The binder, an antibody Fv, covers a surface of strands, loops and a short helical stretch on an RNA-binding transcriptional accessory protein from Flavobacteriia. Aromatic and aliphatic side chains lie there among polar and charged ones.

Target sequence: MKNITNFGCFVDIGIKESGLVHISQLKVGFVSDVNEVVKLHQHVDVKVTEVDEDRKRIQLTMIL

Starting design: VH: EVQLVESGGGLVQPGGSLRLSCAASGFDFDDSAIHWVRQAPGKGLEWVAGIIIYFDETYYADSVKGRFTISADTSKNTAYLQMNSLRAEDTAVYYCAREGTEEDNYGFYWGQGTLVTVSS VL: DIQMTQSPSSLSASVGDRVTITCRASQFVYSRHLAWYQQKPGKAPKLLIYGASSLQSGVPSRFSGSGSGTDFTLTISSLQPEDFATYYCQQSSYPSTTFGQGTKVEIK

Predicted starting complex, target first:
Amino acid sequence: MKNITNFGCFVDIGIKESGLVHISQLKVGFVSDVNEVVKLHQHVDVKVTEVDEDRKRIQLTMIL
Amino acid sequence: EVQLVESGGGLVQPGGSLRLSCAASGFDFDDSAIHWVRQAPGKGLEWVAGIIIYFDETYYADSVKGRFTISADTSKNTAYLQMNSLRAEDTAVYYCAREGTEEDNYGFYWGQGTLVTVSS
Amino acid sequence: DIQMTQSPSSLSASVGDRVTITCRASQFVYSRHLAWYQQKPGKAPKLLIYGASSLQSGVPSRFSGSGSGTDFTLTISSLQPEDFATYYCQQSSYPSTTFGQGTKVEIK
């Protein structure tokens, strides 16, 4: 877990680019606050849902 | 370190259009949420629009839906507010703001503002 | 959506006074989503307090924030000449953000 925002969290996935988990993808069900679900430096399991190589954007989910 | 510079304000007639720009530096623009907040003369702060750049996800206040469009160009580190069908009540100073994160404290970090005057 | 109501709308105070401004939310707000800003005429708002109670870098220690849930307070322990300004609270729960109507602090 690299950084937390109001809209999701950035995850170090072992490459130069970080991935981003949208707040709706943190768990099944409603999440009102990202910090109530994850902490900085937490290790989390993620799945890649979308890659945009041109923009260097990697979208992730924690709903496996 | 964080710097936001608004431009594009001016005088316009009702029904007209303007495009505001917000040039950003000192932070990772692509990883940011950017907002427009306006302040009518002698009045309080009113949130107008927001964009989560990484997702191209946009949000609008009810007062501007269908008339205003927020966008971002990551190659220029610049956010935009396209304002159409302008009304007298849209007269305000328009600020752009960056939303803080866990690493750099939650809260808004503001530009200097640009004045839009809508007058018949 | 969440409405933020500040009290008072304005106040007059003397240098050295203790000043208290309240902000009430229409719904529960996590403290980390609550911020306070100072704005002087012709200037952009300046962040004072983030996370309801944490002092932004460069802000004098006479400013403090407290509260949680629906009731939040900004306190200036000993008002200084440079503190005469308008103060705003803000909630920023995803995906929306809302400001209080502002509190003008004037010299008595």

All structures and outcomes here are computed, with each mutation's effect inferred from a predicted complex rather than measured. Binder residues are marked VH or VL, and unmarked residues are the target's. Numbering is sequential along each chain. Each round mutates the reference, the best design so far.

## Round 1

With VH D30N and Y54D, the predicted grip on the target is looser than before. VH Tyr54 lies against Phe10, Leu20, Arg57 and Ile58. Aspartate gains a salt bridge to Arg57 but abandons Phe10 and Ile58, while neutral VH Asn30 gives up its predecessor's bridge to Arg57. The new charge pair apparently cannot repay these losses.

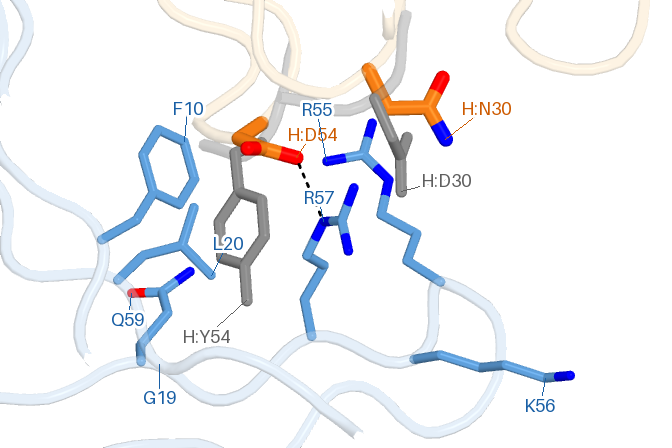
VH Y54D and D30N near Phe10, Leu20 and Arg57, with old side chains gray, new ones orange and target residues blue. Throughout, dashed lines are the polar contacts of just the one model drawn; only those that persist from model to model count as bonds in the text.

## Round 2

Judged against the reference, VH Y54F with VL Y30H, S92A and Y94S confers diminished predicted binding. VH Phe54, lacking a hydroxyl, loses the hydrogen bond to the Ile58 backbone. Small VL Ser94 leaves Asn6, Phe7, His22 and Ile23, and VL Ala92 no longer bonds to Asn6. VL His30 bonds to Glu36, probably too little compensation.

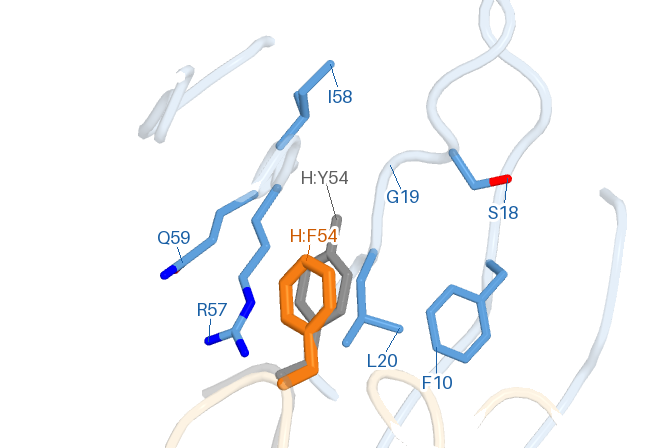
VH Y54F beside Phe10, Leu20, Arg57 and Ile58.

## Round 3

After VH F55V and VL S92D, the predicted affinity is higher. Valine withdraws from Leu20 and His22 but still touches Gln59. VL Asp92 keeps the backbone hydrogen bond to Asn6 and adds one through its side chain, and VL Tyr30 gains a bond to Ser32. The polar gains may explain the result, though neither mutation is tested alone. Both carry forward.

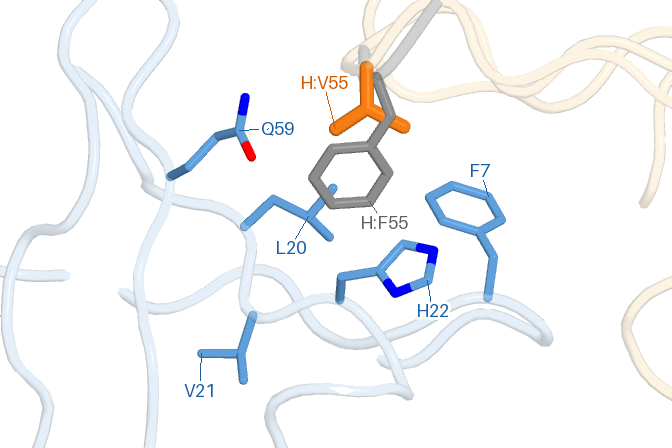
VH F55V near Leu20, His22 and Gln59.

## Round 4

Modelled binding improves with VH D31E, S32R and I53L plus VL H33R. The longer VH Glu31 reaches Lys2 for a salt bridge while staying against Phe10. VL Arg33 turns a hydrogen bond with Asp33 into a salt bridge and also bonds to Asn35. Contacts at VH 32 and 53 are unchanged, so charge pairing is the likeliest benefit. All four mutations enter the reference.

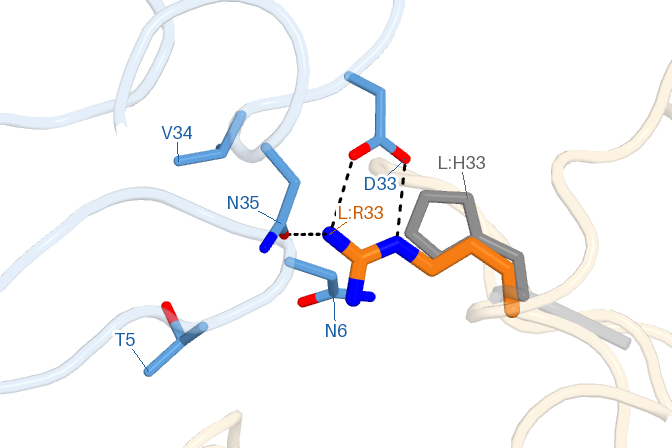
VL H33R beside Asn6, Asp33 and Asn35.

## Round 5

The variant with VH D30Y, E31W and D56Y plus VL Y94L has a far looser predicted grip. Aromatic rings replace acids that pair with Lys2, Arg55 and Arg57, and although the rings touch the target, they cannot balance its charge. VL Leu94 preserves the tyrosine's packing but not its hydrogen bond to His22.

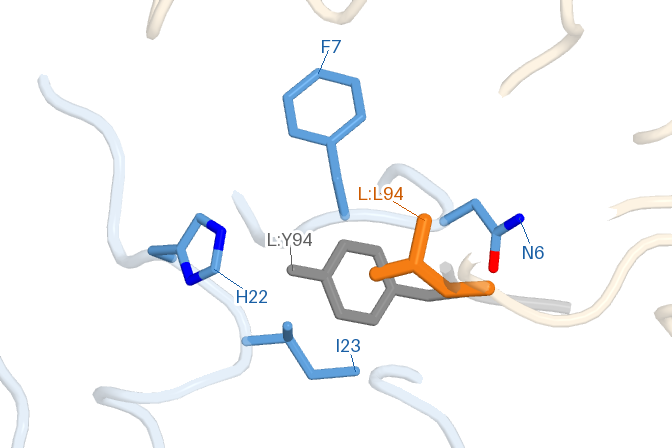
VL Y94L among Asn6, Phe7, His22 and Ile23.

## Round 6

Relative to the reference, VH E102D with VL Y30I is predicted to bind much more weakly. VH Asp102 keeps the backbone pairing with Ile4 but, one carbon shorter, no longer reaches Asn35 or Leu40. Neighboring bonds to Asn3 also disappear. VL Ile30 loses the Ser32 hydrogen bond and the Glu36 contact. Reach seems to matter at both sites.

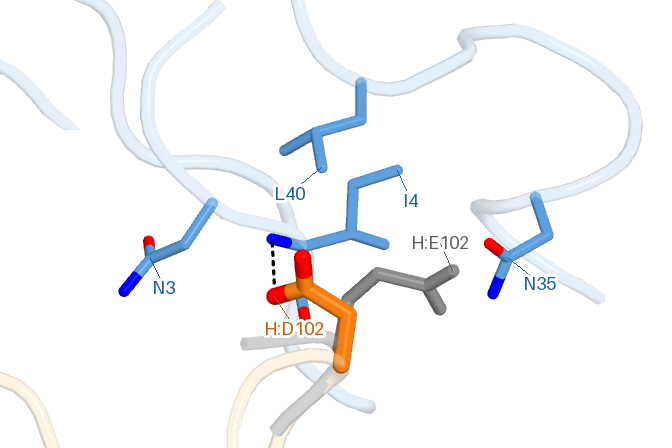
VH E102D near Asn3, Ile4, Asn35 and Leu40.

## Round 7

After VH V55F and D56N with VL R33I and D92T, computed affinity is far lower. Phenylalanine regains Leu20 and His22, but uncharged VH Asn56 releases Arg55 and Arg57, VL Ile33 releases Asp33 and Asn35, and VL Thr92 only grazes Asn6. The restored packing appears to be no substitute for these polar links.

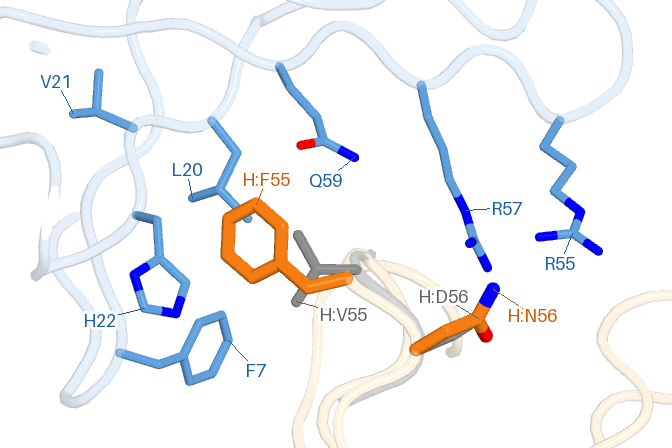
VH V55F and D56N near Leu20, His22, Arg55 and Arg57.

## Round 8

Predicted binding deteriorates with VL Y30D and R32A. Alanine removes the arginine's salt bridges to Asp33 and Glu36. VL Asp30 bonds to Asn35 but places a negative charge close to Asp33. Together they plausibly turn attraction into repulsion at this acidic patch.

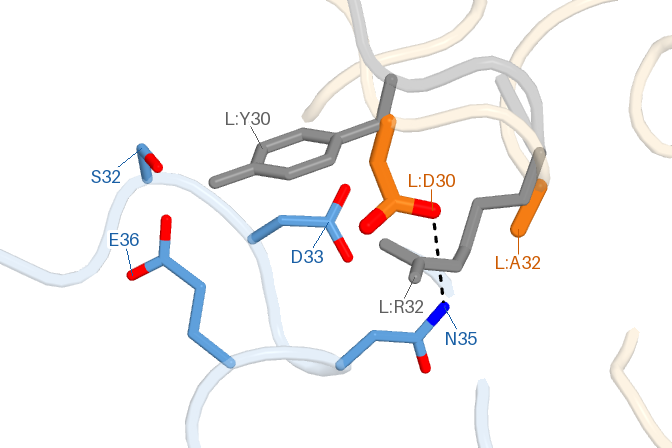
VL Y30D and R32A facing Ser32, Asp33, Asn35 and Glu36.

## Round 9

The VH E102T and VL Y94Q variant is expected to hold the target more loosely. Threonine bonds to Asn3 and Ile4 but, like aspartate earlier, misses Asn35 and Leu40. VL Gln94 retains only Asn6, suggesting that a flexible amide is a poor replacement for a ring against Phe7 and Ile23.

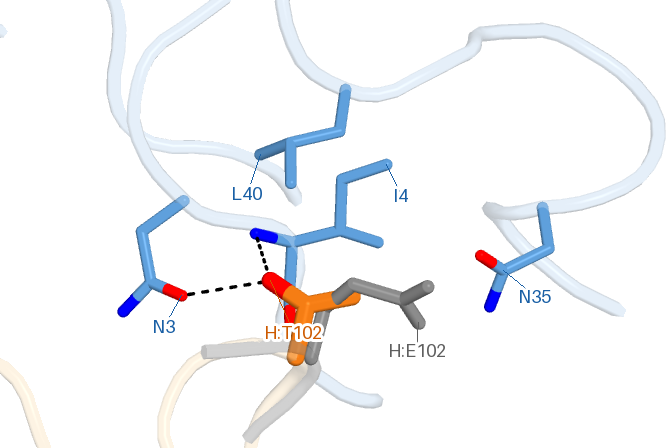
VH E102T near Asn3, Ile4, Asn35 and Leu40.

## Round 10

Compared with the reference, VH I52L and L53R with VL Y30R and Y94L confer greatly diminished predicted binding. VH Leu52 still meets Phe7, but VH Arg53 brings a like charge close to Arg57. VL Leu94 loses His22 and Ile23. VL Arg30 pairs with Glu36 while leaving Ser32, a gain seemingly outweighed by repulsion and lost packing.

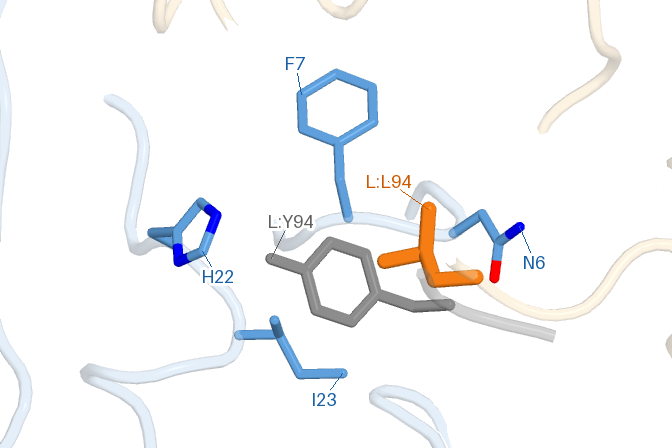
VL Y94L beside Asn6, Phe7, His22 and Ile23.

## Round 11

After VH E102K and VL R32K, modelled affinity is much lower. Despite its reversed charge, VH Lys102 retains the contacts with Ile4, Asn35 and Leu40. VL Lys32 keeps its charge yet loses the bridges to Asp33 and Glu36, perhaps because they need arginine's broad guanidinium group. The charge reversal may also contribute.

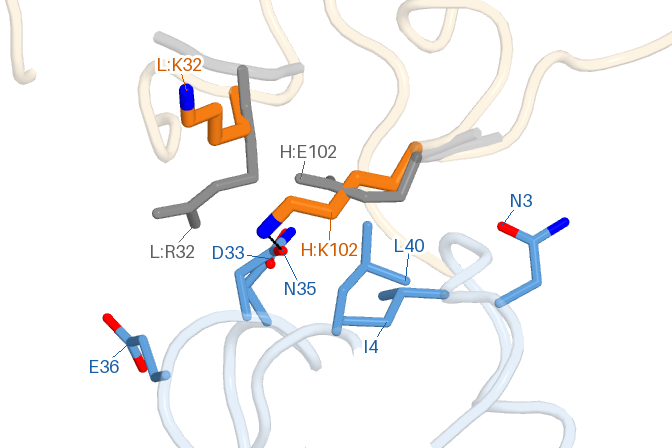
VH E102K and VL R32K near Ile4, Asp33, Asn35, Glu36 and Leu40.

## Round 12

Computed binding deteriorates sharply with VH T101H and Y106I. VH Thr101 bonds to Asn3 and rests on Thr5, and VH Tyr106 bonds to Asn35. Neither replacement keeps a stable contact, and the residues between them lose contacts with Asn3 and Leu40. These hydroxyl-bearing side chains may help seat CDR-H3.

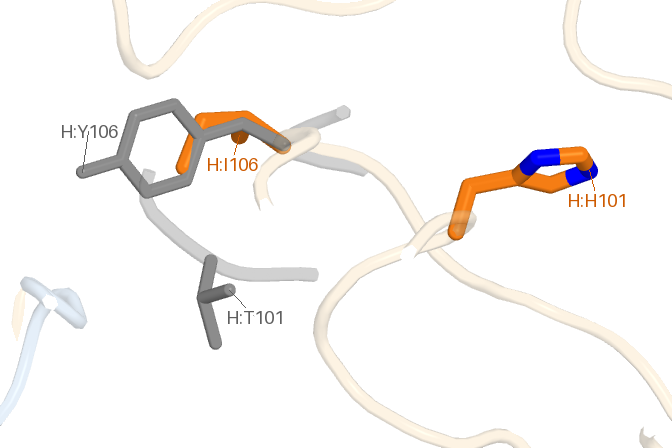
VH T101H and Y106I, with the old binder laid onto the new pose and no target residue close enough to draw.

## Round 13

With VH L53I and D56F plus VL Y30N and D92S, the predicted grip is looser. VH Phe56 leans on Arg55 but forfeits the salt bridges to it and Arg57, a likely cost. The backbone bond from VH 53 shifts from Arg57 to Arg55. VL Asn30 trades Ser32 for hydrogen bonds to Asp33 and Glu36, while VL Ser92 keeps the backbone bond to Asn6.

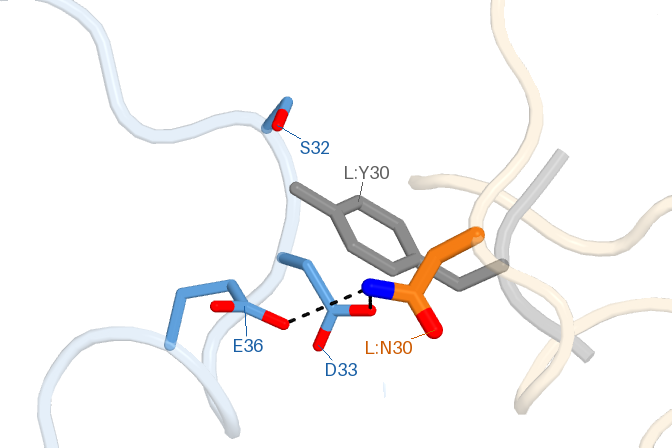
VL Y30N beside Ser32, Asp33 and Glu36.

## Round 14

Against the reference, VH I52E and Y54P with VL S93F and Y94R give much weaker predicted binding. Proline retains some packing but loses the tyrosine's bonds to the Ser18 and Ile58 backbone. VH Glu52 sets a charge against nonpolar Phe7, probably a poor match. VL Arg94 keeps the His22 bond but leaves Ile23, and VL Phe93 scarcely meets the target.

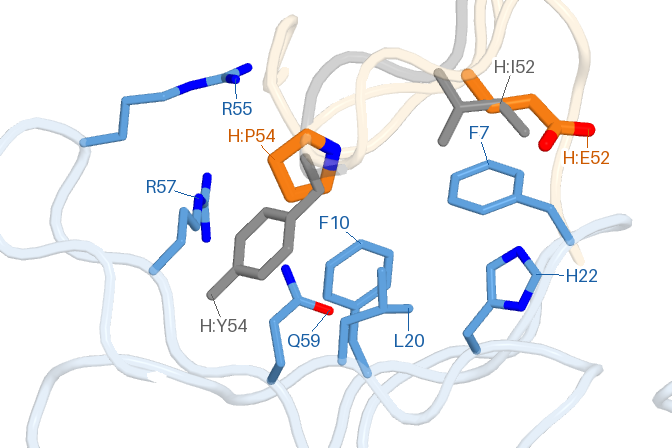
VH Y54P and I52E near Phe7, Phe10, Leu20 and Arg57.

## Round 15

After VH D30L and D56Y with VL Y30R and R33N, the expected affinity is far lower. VL Arg30 forms salt bridges to Asp33 and Glu36, but VL Asn33 loses Asp33 and Asn35. The VH mutations strip away the acids paired with Arg55 and Arg57, which one well-placed arginine apparently cannot offset.

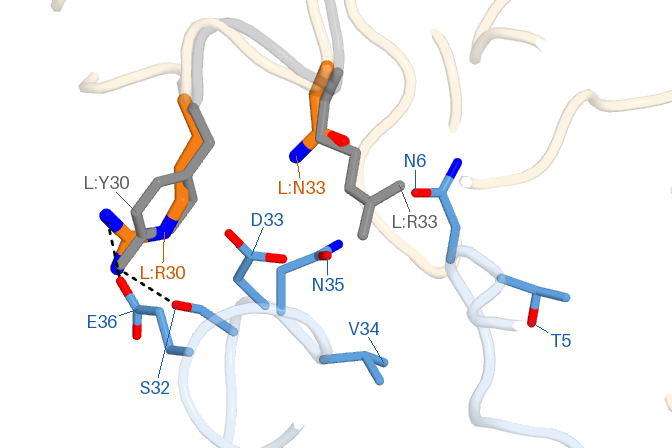
VL Y30R and R33N near Asn6, Asp33, Asn35 and Glu36.

## Round 16

Predicted binding improves with VH E103L and VL P95I. Leucine keeps the glutamate's backbone bond to Asn3 and its packing on Asn3 and Leu40, while VL 95 makes no lasting contact before or after. The contacts thus leave the gain unexplained, though a nonpolar side chain may suit Leu40 better. Both mutations are kept.

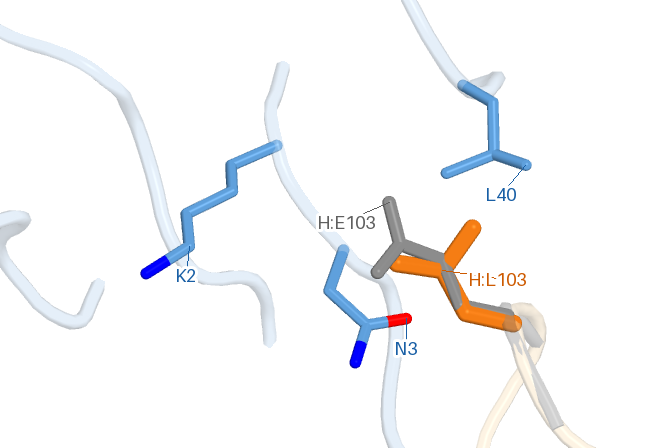
VH E103L near Lys2, Asn3 and Leu40.

## Round 17

The VH D30I and VL Y94N variant has a looser modelled grip. Isoleucine loses the salt bridge to Arg57 and finds no steady replacement. Asparagine, probably too short to fill the tyrosine's place, leaves Phe7, His22 and Ile23.

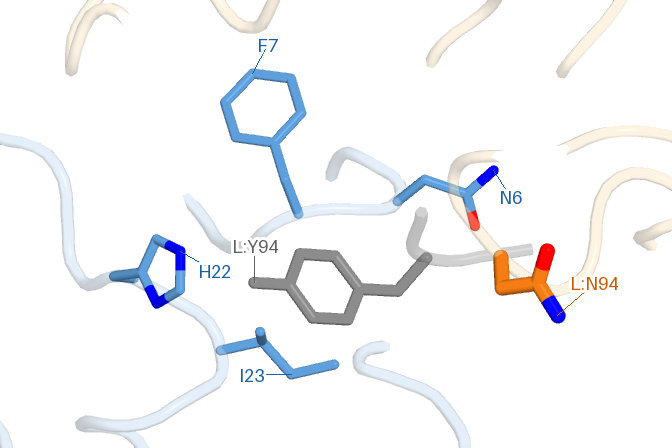
VL Y94N near Asn6, Phe7, His22 and Ile23.

## What the predictions favor

The best design comes from round 16. It carries VH D31E, S32R, I53L, F55V and E103L with VL H33R, S92D and P95I. It is predicted to bind far better than the starting design, with a confidently modelled interface.

Final design: VH: EVQLVESGGGLVQPGGSLRLSCAASGFDFDERAIHWVRQAPGKGLEWVAGIILYVDETYYADSVKGRFTISADTSKNTAYLQMNSLRAEDTAVYYCAREGTELDNYGFYWGQGTLVTVSS VL: DIQMTQSPSSLSASVGDRVTITCRASQFVYSRRLAWYQQKPGKAPKLLIYGASSLQSGVPSRFSGSGSGTDFTLTISSLQPEDFATYYCQQDSYISTTFGQGTKVEIK

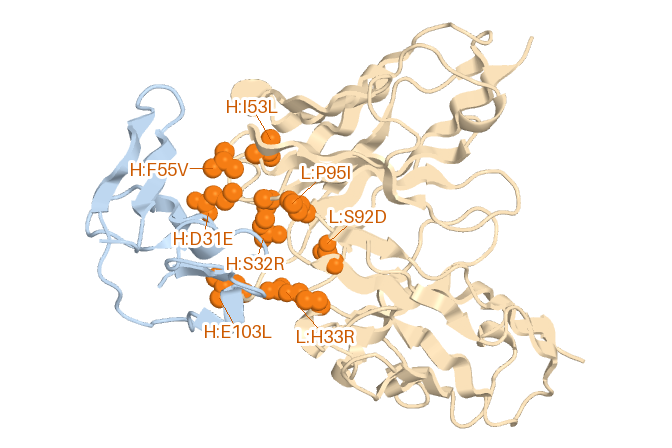
The final complex, with the target pale blue, the binder pale orange and side chains that differ from the start as orange spheres.

Because every round combines mutations, individual preferences remain inferences. The predictions favor complementary charge: aspartates at VH 30 and 56 for Arg55 and Arg57, glutamate at VH 31 for Lys2, and arginines at VL 32 and 33 for Asp33 and Glu36. They also favor tyrosines that both pack and hydrogen-bond, at VH 54 against Phe10, Leu20 and Ile58, at VL 94 against Phe7, His22 and Ile23, and at VL 30 against Ser32 and the acidic patch.

In CDR-H3, the preferred set is VH Thr101 at Asn3, VH Glu102 pairing with the Ile4 backbone and reaching Asn35, VH Leu103 beside Leu40, and VH Tyr106 at Asn35. The models argue against shortening VH 102, replacing these tyrosines, exchanging paired charges for neutral bulk, and placing like charges beside Arg57 or Asp33.